# A nanobody against a Megasphaera DUF192 domain-containing protein

The surface this nanobody covers on its target, a DUF192 domain-containing protein from Megasphaera, comprises a strand, an aromatic loop, a nearby hydrophobic patch and a charged helix. All structures and outcomes here are computed predictions, untested by experiment.

Target: MKQICAVHAAGKPEVRLYVADSFWERLRGLLGTRQLPARTGLLLKHCNSIHMFFMHYGIDVVYVDKHFRIVKLVQNLRPWQISGCLKAVHTIEVPVGTIAAMGWKLQEPLFL

Starting nanobody: QVQLQESGGGLVQAGDSLRLSCAASGRTINFDLMGWFRQAPGKEREFVAASARKTYYADSVKGRFTISRNNAKNTVYLQMNSLKPEDTAVYYCVALTFADSSSPYHGIASVYWGQGTQVTVSS

Computed backbone of the complex, before any changes:
């Protein structure tokens, strides 16, 4: 089952997130070959670390705590890298350039 | 609780071979992936090789390096043949488990890094 939610910082544009779940294998194949459209992304719930082994281009990564406050930002995480944040509860993956375009900053809450 | 210990680094001449080892100690965990990254001075840490369900190699080392693994000992090895000066780096061992046990995509449940071992290849 596919789930979608949306997040935004106060006064900033919304980003639509696909919620990663047990049907992720098919979508993984698509993400390995092309980026998601602008203002879309992936939400990995209860996940504070990721790997890029199967990707062909970079992403931006947003780490949030249990209240969706931004605790770490990584711009242009490239293929075959590993990234994580021990303080994070969830990980948000978005196309390269999204962090800059949205103006997201450390400590900002993201509203659902 | 889990510690990774690398060994086997050193100074060699171009064309030589080295074998790196990395053993996990502490609580026994069945890692989904064990592998190697390296970092040369002034450069970012880069992927070298990984052993999971399959083996994976960076293009720059294919055909020269071979990764192997002893799951019973939680140990990974990197056989490095035909070494070149550009292989000079600190080599870091990594071991991790995937967040989705049925399909390994992006998420990591646990990750451990070694302290690194220096490999220097002179011309």
């Amino acid at each position: 089952m596919k789930q979608i939610c949306a997040v935004h910082a106060a006064g900033k544009p919304e980003v639509r997130l696909y919620v990663a779940d047990s049907f992720w294998e098919r979508l993984r194949g698509l993400l390995g070959t092309r980026q998601l459209p602008a203002r879309t992304g992936l939400l990995l719930k209860h996940c504070n670390s990721i790997h890029m082994f199967f990707m062909h281009y970079g992403i931006d990564v947003v780490y949030v705590d249990k209240h969706f406050r931004i605790v770490k930002l990584v711009q242009n995480l490239r293929p075959w890298q590993i990234s994580g944040c021990l303080k994070a509860v969830h990980t948000i993956e978005v196309p390269v350039g999204t962090i800059a375009a949205m103006g997201w900053k450390l400590q900002e809450p993201l509203f659902l | 609780q889990v510690q990774l210990q690398e060994s086997g680094g050193g100074l060699v001449q171009a064309g030589d071979s080295l074998r790196l080892s990395c053993a996990a100690s502490g609580r026994t965990i069945n890692f989904d992936l064990m592998g190697w990254f390296r970092q040369a001075p002034g450069k970012e840490r880069e992927f070298v090789a990984a052993s999971a369900r399959k083996t994976y190699y960076a293009d720059s080392v294919k055909g020269r390096f071979t990764i192997s693994r002893n799951n019973a000992k939680n140990t990974v090895y990197l056989q490095m043949n035909s070494l070149k000066p550009e292989d000079t780096a600190v080599y870091y061992c990594v071991a991790l488990t995937f967040a989705d046990s049925s399909s390994p995509y992006h998420g990591i449940a646990s990750v451990y890094w070694g302290q690194g071992t220096q490999v220097t290849v002179s011309s």

Numbering is sequential along each chain, not by an antibody scheme. Initially, the binder's CDR3 loop follows target Ser49 to His51, while its framework, CDR1 and CDR2 cover target Phe53, Phe54, Trp80 and Ile82. Each variant makes swaps in the binder and is compared with the parent sequence, the best design so far.

Variant 1. P104F with H106R presumably makes a better binder than the parent sequence. In CDR3, Pro104 only grazes the target, whereas Phe104 rests against helix residues Glu25 and Gly29. Arg106 keeps the backbone hydrogen bond to target His51 and turns a hydrogen bond with Glu93 into a salt bridge, despite approaching positive Arg28. Either swap could be responsible, and both are carried forward.

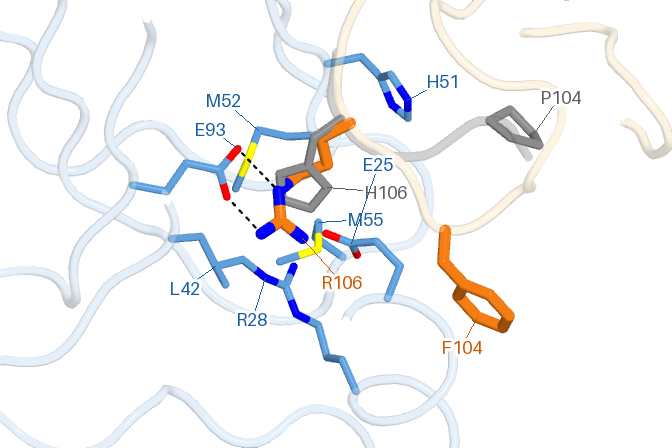
P104F and H106R near target Glu25, His51 and Glu93, with old side chains gray, new ones orange and target residues blue. In every panel, a dashed line is a polar contact in that particular model; some don't hold up in repeat predictions, and the text doesn't count them.

Variant 2. R106G, G107R and A109E are expected to lower affinity. In CDR3, Arg107 gains a salt bridge to target Glu25, and position 109 stays out of contact. Gly106 keeps backbone bonding to target His51 but cannot reach Met55 or Glu93, a loss that may outweigh the gain.

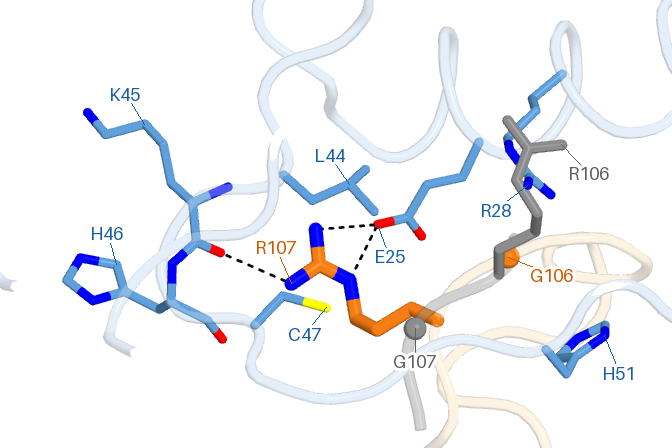
R106G and G107R near target Glu25, Cys47 and His51.

Variant 3. With L33I and G107L, the binder is expected to bind far less tightly. In the parent sequence, CDR1 Leu33 touches target Phe53, and Gly107 skims Leu44 and the strand. The variant has no reliable modelled placement, so the cause is unresolved.

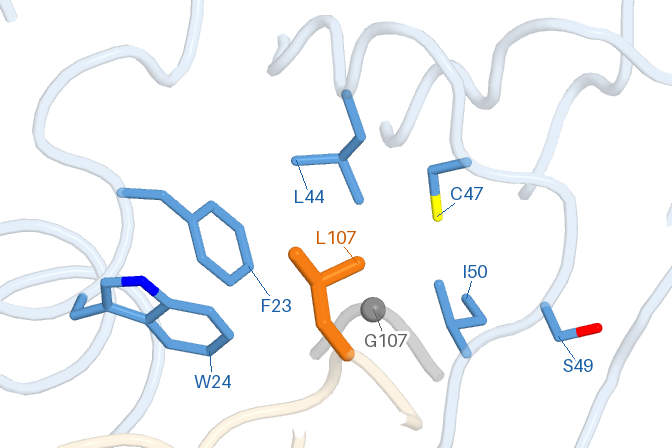
G107L near target Leu44, Cys47 and Ser49.

Variant 4. S103E with R106E is predicted to bind much more weakly, and its position on the target is uncertain. Ser103 only brushes target Phe54, but Arg106 pairs with target Glu93. A glutamate there would plausibly replace attraction with repulsion.

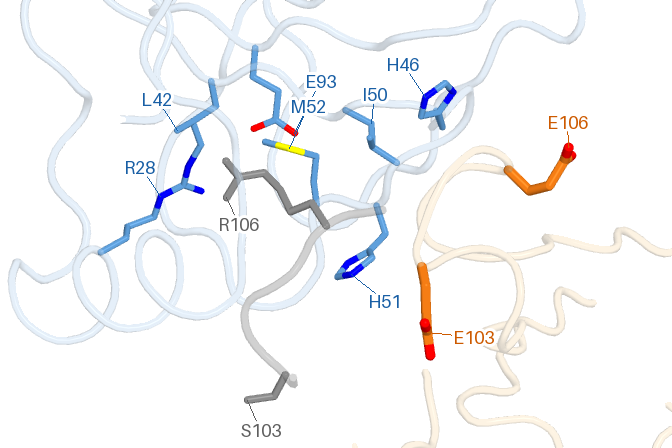
S103E and R106E, laid onto the earlier design's pose, near target His51 and Glu93.

Variant 5. Y56F with F104Y is predicted to harm binding. In CDR2, Phe56 keeps the tyrosine's contacts with target Phe54 and Trp80. The ring at 104 leaves target Glu25, keeps Gly29 and gains Leu30 and Phe54. These contacts do not clearly explain the decline.

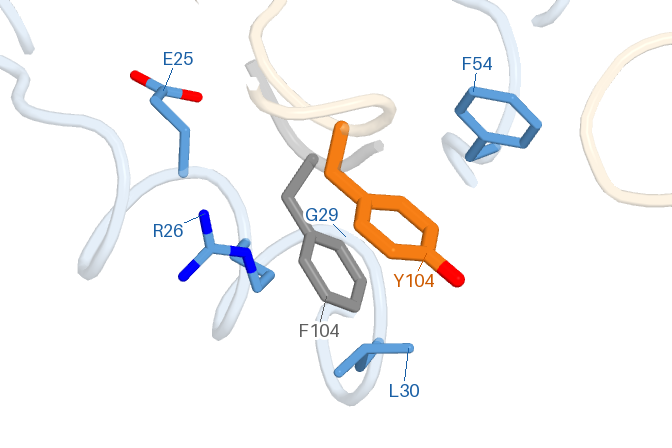
F104Y near target Glu25, Gly29, Leu30 and Phe54.

Variant 6. V111L presumably improves on the parent sequence's binding. Late in CDR3, Val111 makes no lasting contact, while the longer leucine reaches target Ile82. This lone swap probably helps by covering more hydrophobic surface, and it is kept.

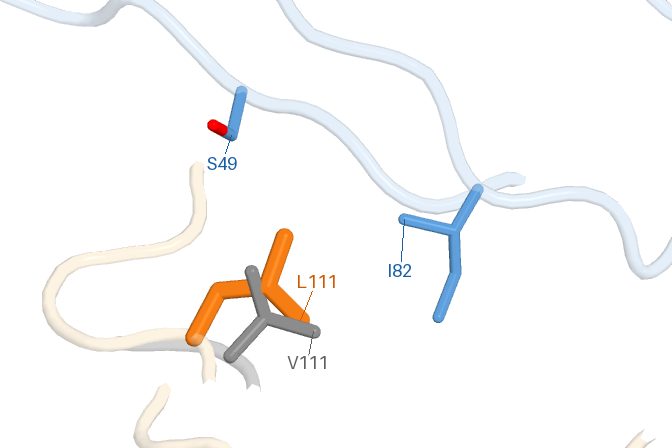
V111L near target Ser49 and Ile82.

Variant 7. Y56F and D100L are expected to lower affinity sharply. Tyr56 lies against target Phe54 and Trp80, and CDR3 Asp100 grazes Ser22. No dependable binding geometry emerges. Since Y56F stays in place in variant 5, suspicion leans toward putting leucine beside the polar helix.

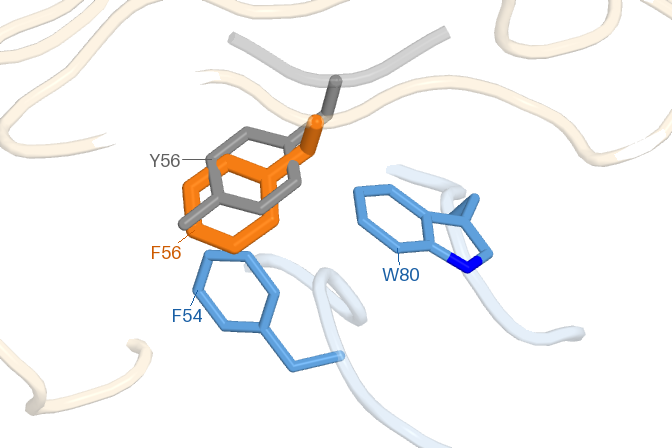
Y56F near target Phe54 and Trp80.

Variant 8. With V94I and L96I, the binder is expected to bind far less tightly. At the base of CDR3, position 94 still just brushes target Ile82, while Ile96 settles against Phe53. Binder Phe98 gains target Phe54, and Arg106 loses its packing against His51. Altered branching might displace the loop, but these small changes hardly explain so large a drop.

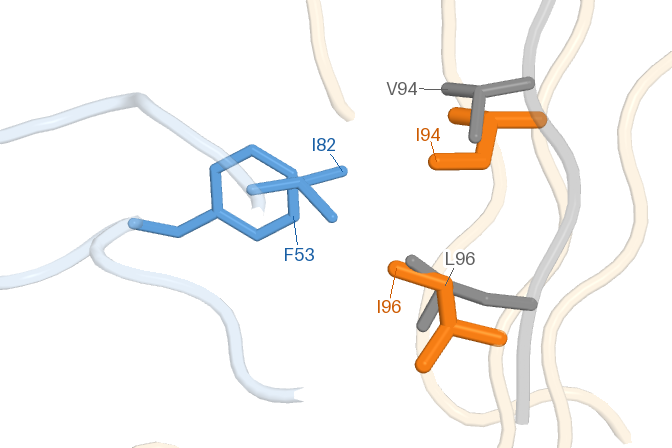
V94I and L96I near target Phe53 and Ile82.

Variant 9. F98S with Y105H is predicted to bind much more weakly. In the parent's CDR3, Phe98 leans on target His51, and Tyr105 covers Ala20, Glu25 and Leu44. The variant cannot be placed reliably, perhaps because both replacements offer less nonpolar surface.

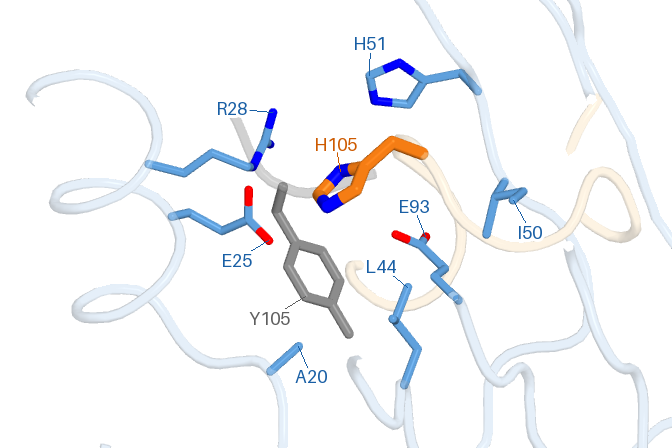
Y105H, laid onto the earlier design's pose, near target Ala20, Glu25 and Leu44.

Variant 10. F104P with R106H is predicted to be detrimental to binding. Proline loses the phenylalanine's contacts with target Glu25 and Arg28, and histidine trades the Glu93 salt bridge for a hydrogen bond. This reversal supports variant 1, again without separating the swaps.

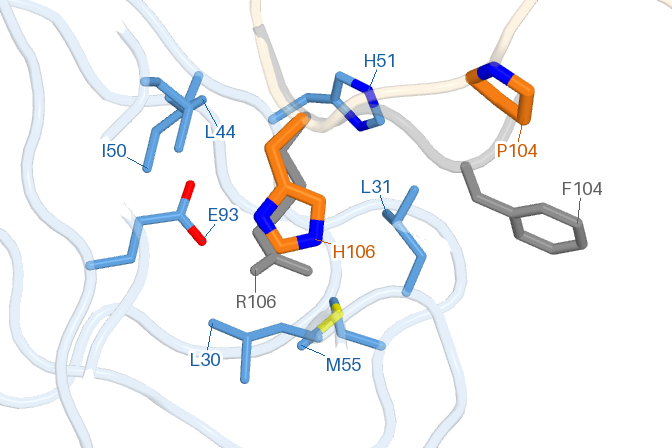
F104P and R106H near target His51, Met55 and Glu93.

Variant 11. R106Q with I108F presumably makes a far poorer binder, with no trustworthy placement. Glutamine lacks the charge that pairs with target Glu93. CDR3 Ile108 fits along target Ser49 to His51, bonding backbone to backbone with Ser49, and a ring may crowd that fit.

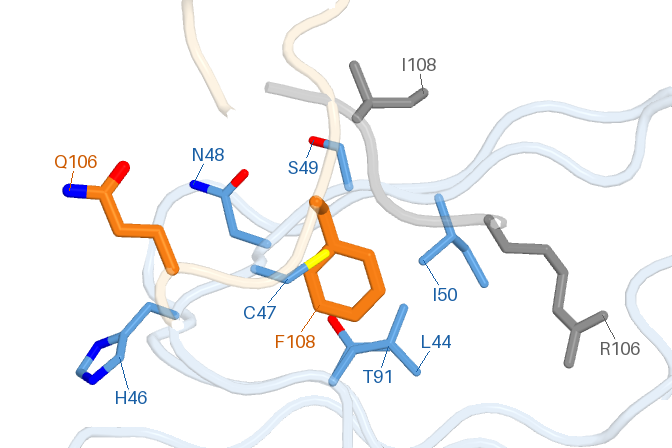
R106Q and I108F, laid onto the earlier design's pose, near target Ser49 and Ile50.

Variant 12. Y105V is expected to lower affinity sharply, leaving the docking uncertain. Tyr105 spans target Ala20, Glu25 and Leu44, and its backbone bonds to His51. In this parent sequence, valine seemingly cannot replace that reach unaided.

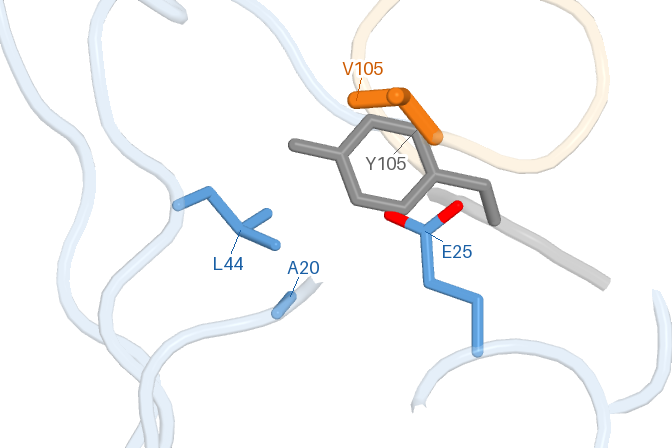
Y105V near target Ala20, Glu25 and Leu44.

Variant 13. With Y56F and Y105R, the binder is expected to bind less tightly. Phe56 retains target Phe54 and Trp80. Arg105 keeps the backbone bond to target His51 but loses the tyrosine's other contacts, and the binder shifts. That lost packing may matter, though Y56F could contribute.

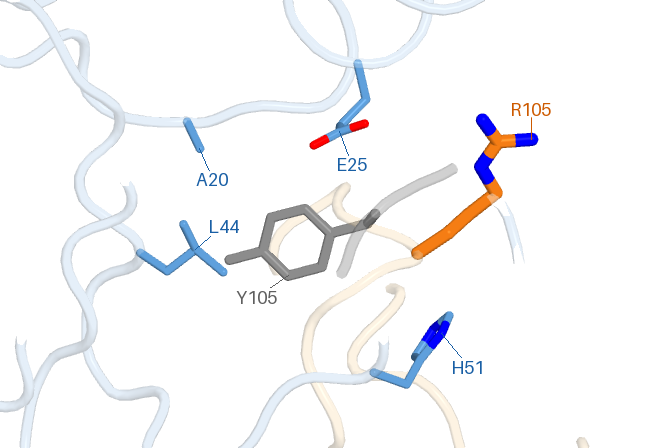
Y105R near target Ala20, Glu25, Leu44 and His51.

Variant 14. S101G with S103P is predicted to bind more strongly. In CDR3, position 101 remains out of contact, while Pro103 turns a glancing touch on target Phe54 into packing and adds a backbone hydrogen bond to His51. Binder Arg106 also no longer sits near target Arg28. A flexible glycine and a rigid proline may together reshape the loop, and both are kept.

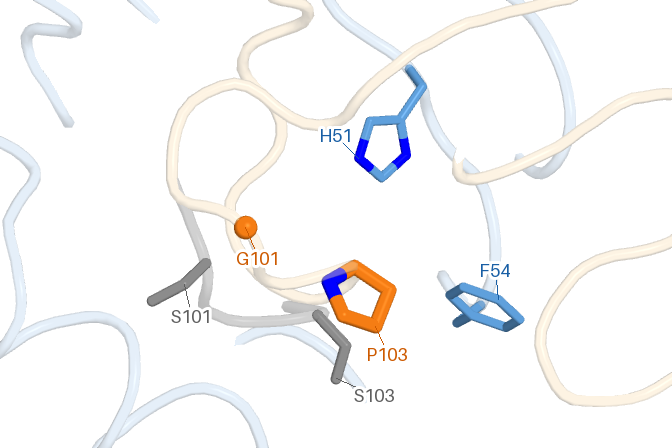
S101G and S103P near target His51 and Phe54.

Variant 15. Y105V, G107R and S110Q are predicted to leave binding about unchanged. Val105 exchanges target Ala20 and Leu44 for Glu25, Arg107 meets Cys47, and CDR3 position 110 remains out of contact. Unlike in variant 12, valine is tolerated, perhaps thanks to Arg107 or the reshaped loop. The parent sequence stays.

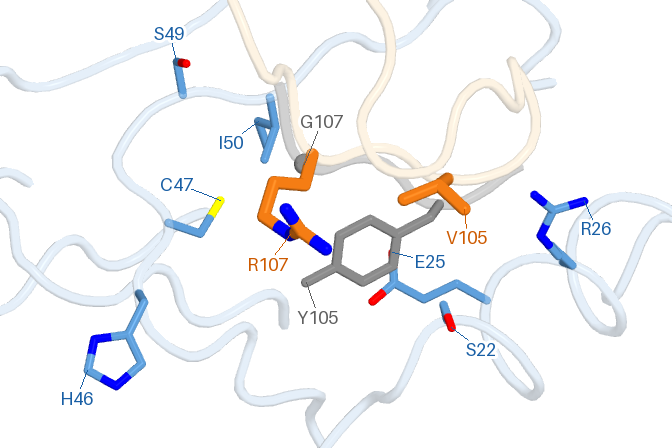
Y105V and G107R near target Glu25, Arg26 and Cys47.

Variant 16. L96M with F98V presumably makes a far poorer binder. Met96 gains packing against target His51 and Phe53, but Val98 scarcely reaches His51, and binder Arg106 again approaches target Arg28. As in variant 9, losing the ring at 98 is a plausible cause.

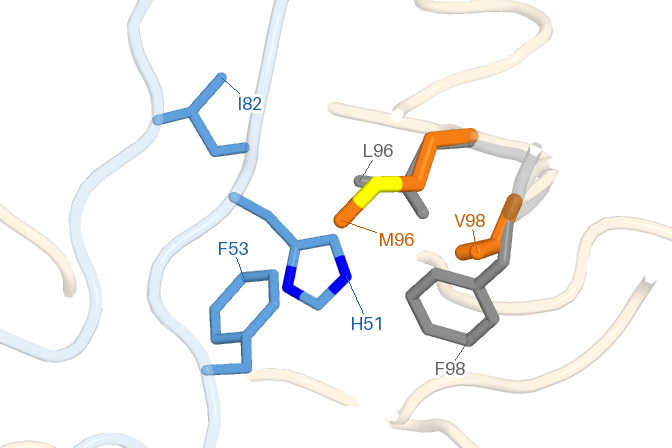
L96M and F98V near target His51, Phe53 and Ile82.

Variant 17. A52M, Y105V and G107R are expected to raise affinity. In CDR2, alanine makes no lasting contact, while methionine reaches target Phe53 and Phe54, although binder Phe37 loses Phe53. Val105 trades target Ala20 and Leu44 for Glu25 and Arg26. Arg107 now covers target Leu44 and Cys47 and forms a salt bridge with Glu25. Comparison with variant 15 points toward Met52, but position 110 also differs. All three swaps are kept.

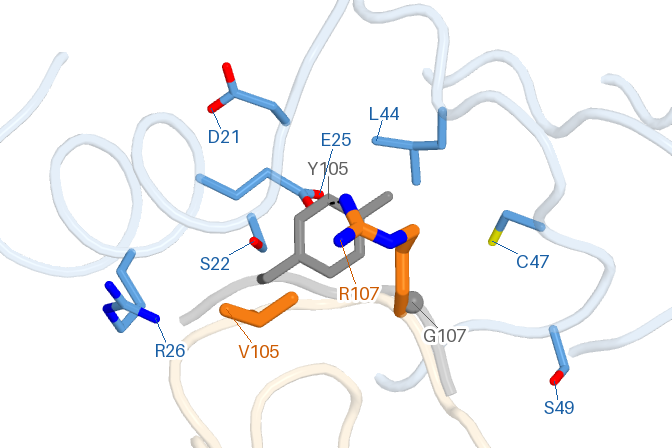
Y105V and G107R near target Glu25, Arg26, Leu44 and Cys47.

Variant 17 is the best design overall, predicted to bind far better than the start, with a confidently modelled interface. It carries A52M, S101G, S103P, P104F, Y105V, H106R, G107R and V111L.

Final nanobody: QVQLQESGGGLVQAGDSLRLSCAASGRTINFDLMGWFRQAPGKEREFVAASMRKTYYADSVKGRFTISRNNAKNTVYLQMNSLKPEDTAVYYCVALTFADGSPFVRRIASLYWGQGTQVTVSS

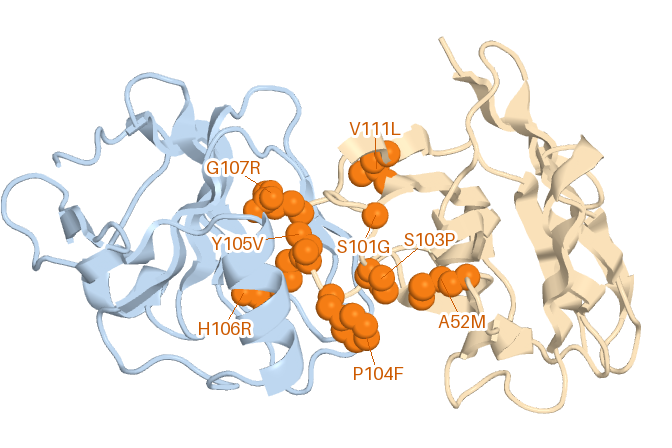
The final complex, with the target pale blue, the binder pale orange and side chains that differ from the start as orange spheres.

The predictions favor a CDR3 whose backbone bonds to target Ser49 and His51, through binder Pro103, Val105, Arg106 and Ile108, with an aromatic Phe98 against His51. They favor nonpolar or aromatic side chains over target Phe53, Phe54 and Trp80, supplied by binder Leu33, Phe47, Met52 and Tyr56. Binder Phe37, Leu111 and Trp113 similarly cover target Ile82, and Phe104 meets target Leu30.

Complementary charges complete the modelled interface: binder Arg106 pairs with target Glu93, Arg107 with Glu25, Asp100 with Arg26, and Glu44 with Arg78.

The predictions disfavor shrinking Tyr105 on its own. Variants that remove the positive charge at 106, shrink Phe98, alter Leu96 or Tyr56, put leucine at 100 or 107, or enlarge Ile108 also fare worse, though each includes other swaps, so those cautions are tentative.